# Antibody Fv substitutions against a HicB-like antitoxin

## The starting design

The starting design is an antibody Fv, modelled against a bacterial protein with a HicB-like antitoxin domain.

Target sequence: MELTAVLTPAEEGGYVALNPETGTTTQGETVEEAIANLQEATALYLSEFPIPAPGHPLVTTFSVPAHASSPAFRELR

Starting Fv: VH: QITLKESGPTLVKPTQTLTLTCTVSGFSVAYVSINWIRQPPGKALEWLGVIYLDDDKNYNAAFMSRLTITKDNSKNQVVLTMNNMDPVDTATYYCARSDPESSYRVFFYWGQGTLVTVSS VL: DIQMTQSPSSLSASVGDRVTITCKASQDIRKRLAWYQQKPGKAPKLLIYDASTLHTGVPDRFSGSGYGTDFTFTISSLQPEDIATYFCQQARSSPPTFGQGTKLEIK

Every structure and outcome here is computed, with nothing measured in a lab. Binder residues carry H: (heavy chain) or L: (light chain), and unprefixed residues are the target's. Numbering runs sequentially along each chain.

The heavy chain lies against a target helix, with H:Val32, H:Ser33, H:Leu53 and H:Pro100 gathered around Glu40. H:Glu101 and H:Tyr104 follow the strand from Thr24 to Gly28. Arginines supply the salt bridges: H:Arg105 to Glu33, and L:Arg30 and L:Arg92 to Glu29.

Each step modifies the incumbent, the best design so far.

## Step 1: H:S33Y/H:P100M/H:E101F

H:Ser33 hydrogen-bonds to Glu40, and H:Pro100 rests against Glu40, Ala41 and Leu44. H:Glu101 touches Thr24 and hydrogen-bonds to the Thr25 backbone.

One would expect this variant to bind more weakly than the incumbent. It has no reliable modelled placement and is dropped. Trading hydrogen-bonding side chains for bulky rings may be the cost.

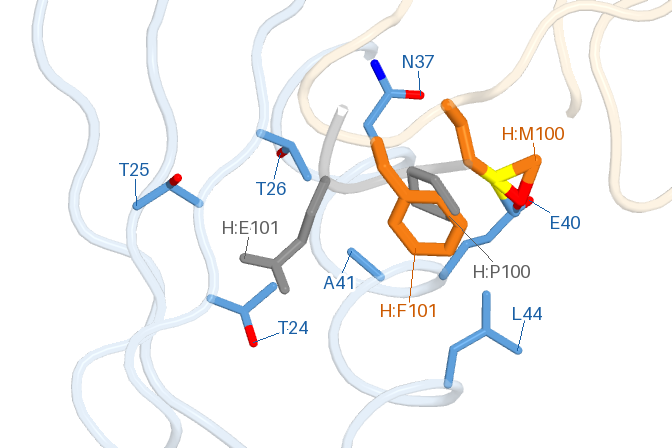
H:P100M/H:E101F near Thr24, Thr25 and Glu40, with old side chains gray, new ones orange and target residues blue. Throughout, dashed lines are the polar contacts of just the one model drawn; only those that persist from model to model count as bonds in the text.

## Step 2: H:S103P/L:R92K/L:S93P

L:Arg92 forms a salt bridge with Glu29, while neither serine makes a lasting target contact.

In this variant, the predicted interaction is weakened, and the starting design stays. The pose is uncertain. Lysine keeps the charge with less reach, and the prolines could distort their loops.

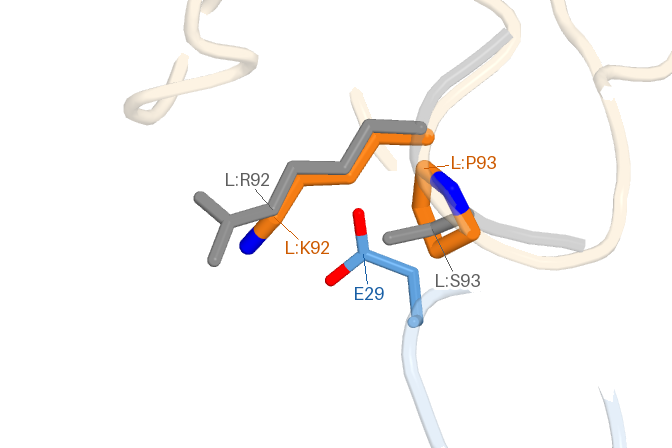
L:R92K/L:S93P beside Glu29, overlaid on the earlier pose.

## Step 3: H:V32W

H:Val32, a small branched residue, sits against Glu40.

Tryptophan here is predicted to hurt binding and is not kept. Its contacts cannot be assigned, but the indole is plausibly too large for the space beside the helix.

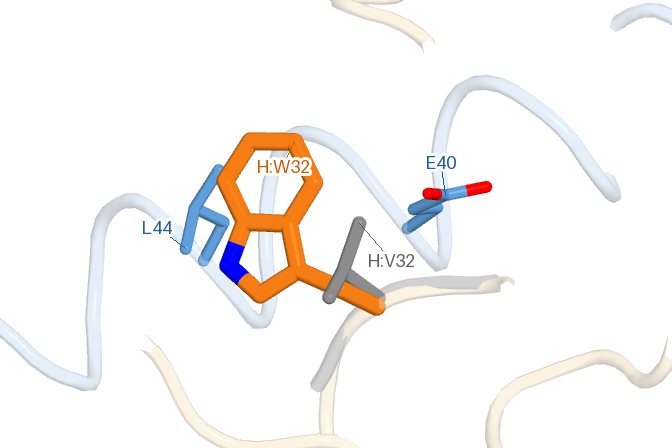
H:V32W near Glu40 and Leu44, overlaid on the earlier pose.

## Step 4: H:P100I

H:Pro100 meets the helix at Glu40, Ala41 and Leu44.

One would expect this variant to bind more tightly, and it becomes the incumbent. H:Ile100 keeps Glu40 and Ala41, leaves Leu44, and reaches Thr26 and Asn37. H:Val32 shifts from Glu40 to Leu44, and H:Tyr104 loses Asn37. The branched hydrophobic side chain probably fills the space between strand and helix better.

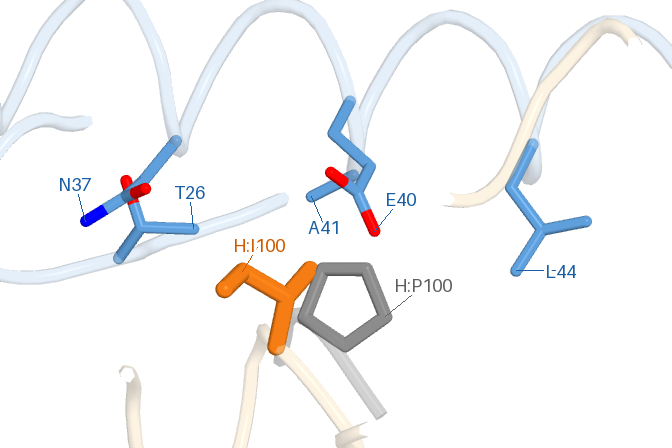
H:P100I among Thr26, Asn37, Glu40, Ala41 and Leu44.

## Step 5: H:L53M/H:R105T/L:R30N

H:Leu53 touches Glu40, and H:Arg105 pairs with Glu33. L:Arg30 pairs with Glu29, lies against Gly13 and hydrogen-bonds to the Glu12 backbone.

In this variant, the computed interaction is greatly weakened, so the incumbent stands. No dependable pose emerges. Removing positive charges that face glutamates is the likeliest cause, though no substitution is tested alone.

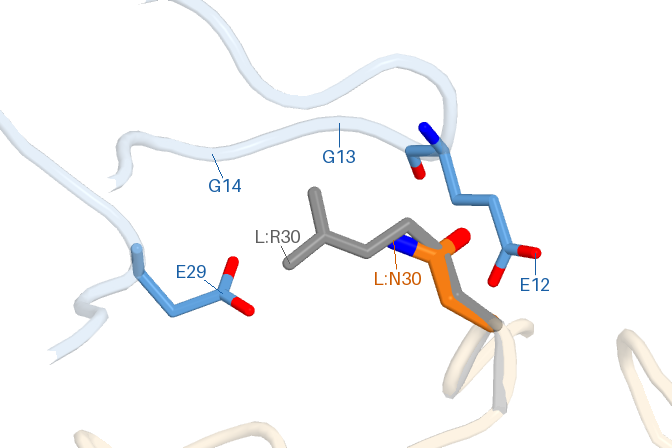
L:R30N near Glu12, Gly13 and Glu29, overlaid on the earlier pose.

## Step 6: H:Y31D/H:I100P

H:Tyr31 covers Ala43, Leu44 and Ser47, while H:Ile100 spans Thr26 and the helix.

This pair is predicted to hurt binding badly and is discarded. Its placement is unresolved. Proline undoes step 4, and aspartate may add a penalty by bringing charge to a largely nonpolar patch.

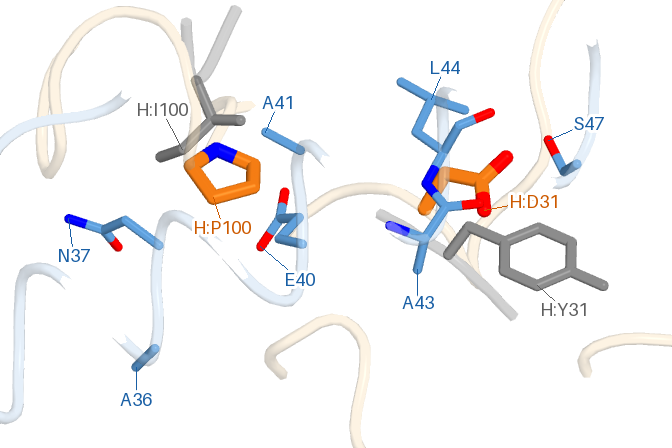
H:Y31D/H:I100P near Glu40, Ala43 and Leu44, overlaid on the earlier pose.

## Step 7: H:L53T/H:D54T/H:R97L

H:Leu53 contacts Glu40, whereas H:Asp54 only grazes Gln39 and H:Arg97 only grazes Leu44.

One would expect far weaker binding, and the incumbent stays. With no trustworthy pose, the cause is unclear. Threonine may lose the leucine's packing, or H:Arg97 may help shape its loop.

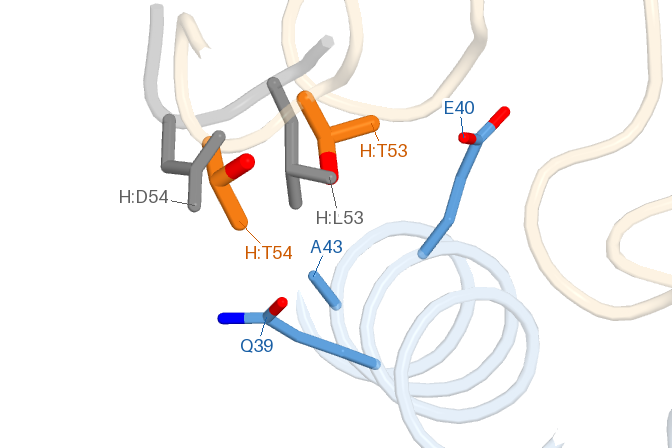
H:L53T/H:D54T near Gln39, Glu40 and Ala43, overlaid on the earlier pose.

## Step 8: H:L53E

H:Leu53 presents an uncharged side chain to Glu40.

In the glutamate variant, the predicted interaction is sharply weakened, and leucine is retained. The complex cannot be placed with confidence, but repulsion from Glu40 is a reasonable inference.

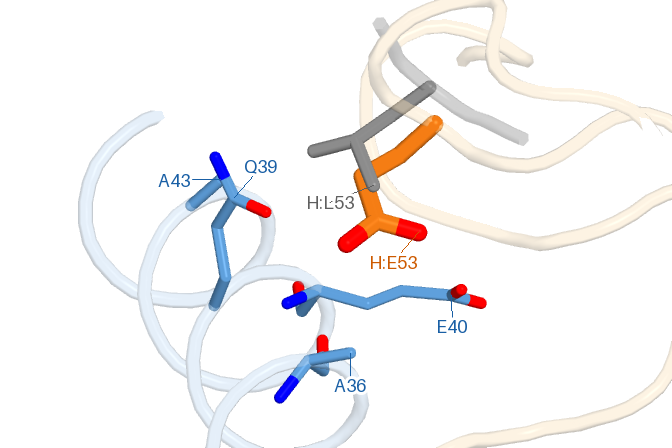
H:L53E near Gln39 and Glu40, overlaid on the earlier pose.

## Step 9: H:V32K/H:D54Q

H:Val32 leans on Leu44, and H:Asp54 brushes Gln39.

These substitutions are predicted to hurt binding severely and are dropped. The new contacts are uncertain. Taken with step 3, the result suggests that H:32 has little room for large side chains, although H:D54Q may contribute.

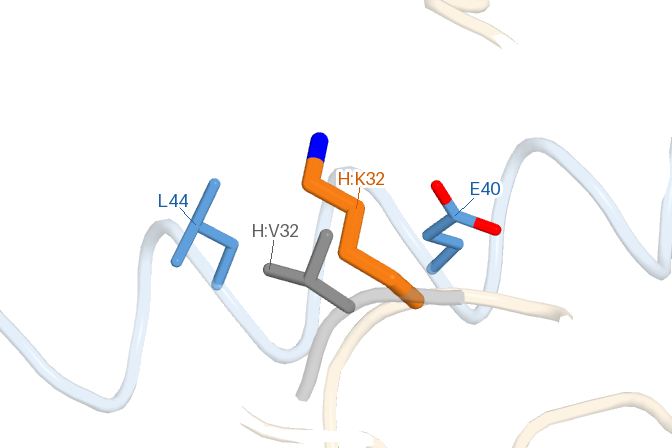
H:V32K beside Glu40 and Leu44.

## Step 10: H:S102A/L:R30Y

H:Ser102 has no consistent target partner, while L:Arg30 engages Glu12, Gly13 and Glu29.

One would expect this variant to bind much more weakly, and it is set aside. It settles into no clear pose. Like asparagine in step 5, tyrosine cannot form the Glu29 salt bridge, a possible cause common to both.

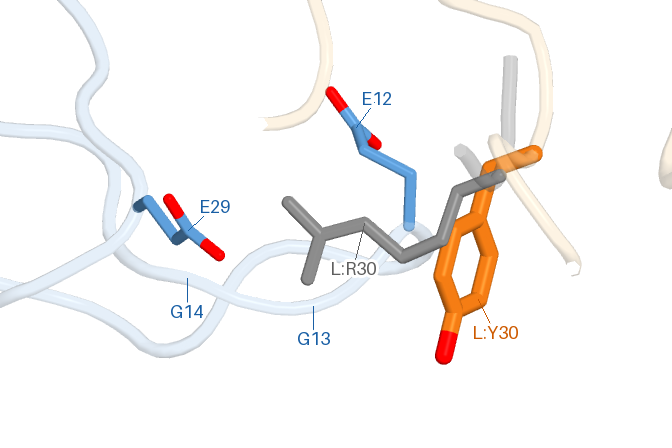
L:R30Y near Glu12, Gly13 and Glu29.

## Step 11: H:Y31P/H:E101Q

H:Tyr31 lies over Ala43, Leu44 and Ser47. H:Glu101 meets Thr24 and the Thr25 backbone.

In this variant, the predicted interaction is strengthened, and both substitutions carry forward. H:Pro31 keeps Ala43 and Leu44, H:Gln101 preserves the strand packing and hydrogen bond, and H:Leu53 loses Glu40. The contacts alone do not explain the gain. Glutamine may ease repulsion from an acidic surface, and proline may stiffen its loop.

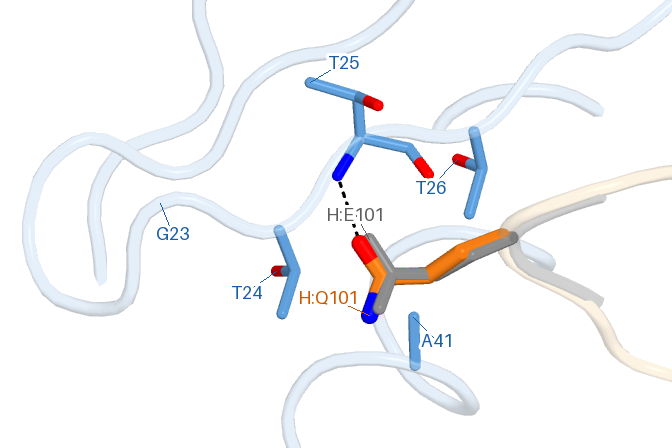
H:E101Q near Thr24, Thr25 and Ala41.

## Step 12: H:S98Y/H:S102R/L:R32K

Neither serine holds a steady contact, and L:Arg32 only skims Glu29.

Together these substitutions are predicted to help binding, and they join the incumbent. The new side chains make only glancing contact: H:Tyr98 with Glu40, H:Arg102 with Gln27 and L:Lys32 with Glu29. H:Gln101 gains Ala41, and H:Tyr104 trades Glu33 for Glu29. The benefit may be indirect, through a repositioned loop.

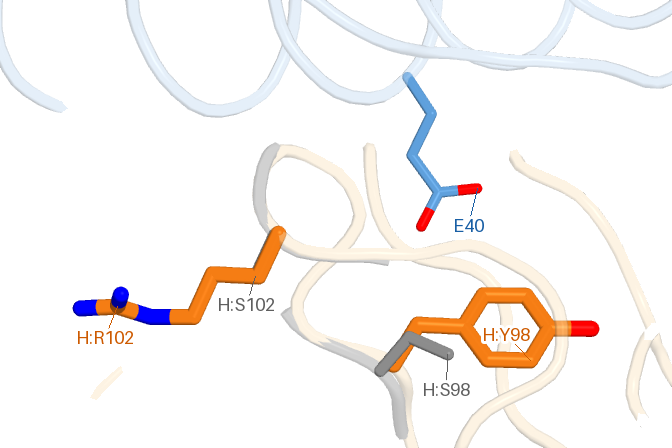
H:S98Y/H:S102R shown with Glu40.

## Step 13: H:I100Y/H:Y104L

H:Ile100 sits among Thr26, Asn37, Glu40 and Ala41. H:Tyr104 lies along Gln27, Gly28 and Glu29, hydrogen-bonding to the last.

One would expect far weaker binding, so the incumbent holds. The pose is undetermined. Tyrosine may crowd H:100, while leucine at H:104 lacks both the flat ring and the hydroxyl.

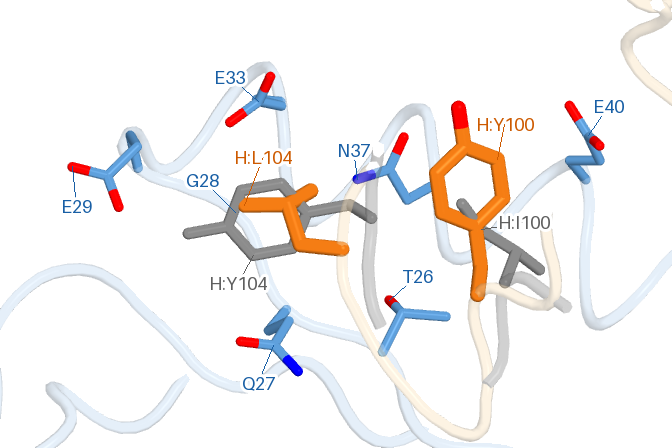
H:I100Y/H:Y104L near Thr26, Gly28, Glu29 and Glu40.

## Step 14: H:Y98N/H:R102S/L:K31H

H:Tyr98 and H:Arg102 lightly touch Glu40 and Gln27, respectively. L:Lys31 forms a salt bridge with Glu12.

In this variant, the modelled interaction is greatly weakened, and nothing is kept. L:His31 touches Glu12 without the salt bridge, and L:Tyr67 loses its packing there. H:Asn98 has no stable contact, while H:Ser102 still grazes Gln27. A looser hold on Glu12 probably matters, as may the loss of substitutions from step 12.

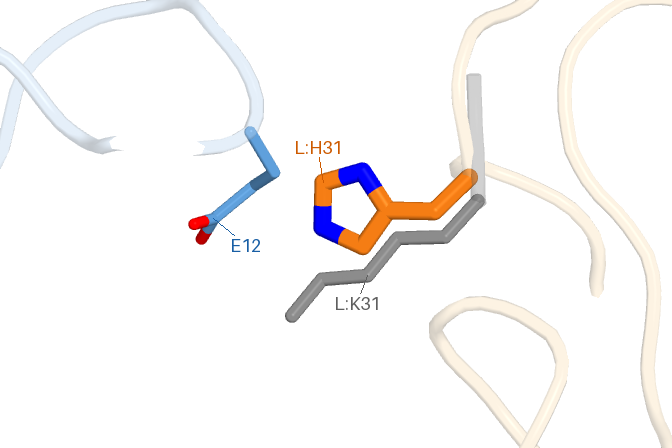
L:K31H beside Glu12.

## Step 15: H:I100R

H:Ile100 contacts Thr26 on the strand and Asn37, Glu40 and Ala41 on the helix.

Arginine here is predicted to hurt binding, so isoleucine stays. H:Arg100 gains a hydrogen bond to Asn37 and a salt bridge to Glu40, but loses Thr26 and Ala41. H:Leu53 regains Glu40, while H:Gln101 loses Ala41. The new polar bonds apparently do not repay the lost packing.

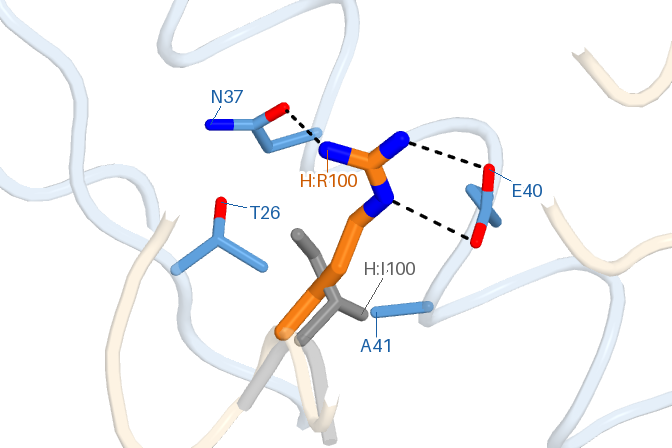
H:I100R among Thr26, Asn37, Glu40 and Ala41.

## The final design

The best design comes from step 12 and carries H:Y31P/H:S98Y/H:P100I/H:E101Q/H:S102R/L:R32K. Its predicted binding is far better than the starting design's, with moderate confidence in the modelled interface.

Final Fv: VH: QITLKESGPTLVKPTQTLTLTCTVSGFSVAPVSINWIRQPPGKALEWLGVIYLDDDKNYNAAFMSRLTITKDNSKNQVVLTMNNMDPVDTATYYCARYDIQRSYRVFFYWGQGTLVTVSS VL: DIQMTQSPSSLSASVGDRVTITCKASQDIRKKLAWYQQKPGKAPKLLIYDASTLHTGVPDRFSGSGYGTDFTFTISSLQPEDIATYFCQQARSSPPTFGQGTKLEIK

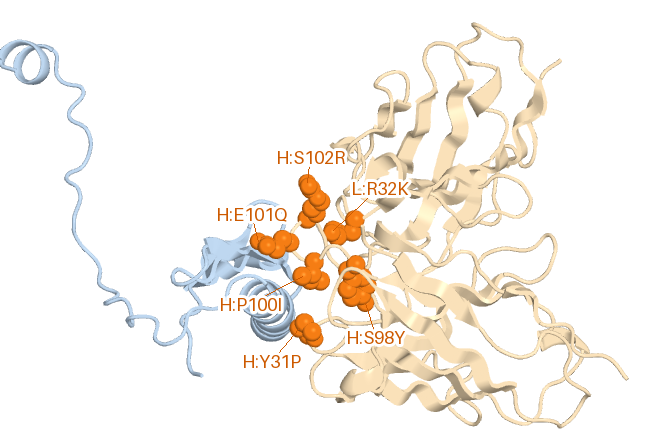
The whole final complex, with the target pale blue, the binder pale orange and side chains that differ from the start as orange spheres.

## What this target wants

Between strand and helix, the predictions favor a branched hydrophobic residue at H:100, where isoleucine beats both proline and arginine in direct comparisons. Along the helix they favor compact nonpolar residues at H:31 and H:32, a hydrogen-bonding serine at H:33 and leucine at H:53. Along the strand, the favored design has neutral H:Gln101 bonding to the Thr25 backbone and aromatic H:Tyr104 lying over Gly28.

The target's glutamates appear to want positive partners: H:Arg105 for Glu33, L:Arg30 and L:Arg92 for Glu29, and L:Lys31 for Glu12. Much of this rests on grouped substitutions, so individual roles remain inferences.

The predictions disfavor bulk at H:32, negative charge at H:53 and variants that remove these salt bridges. They also disfavor giving up close packing at H:100 to gain a new salt bridge.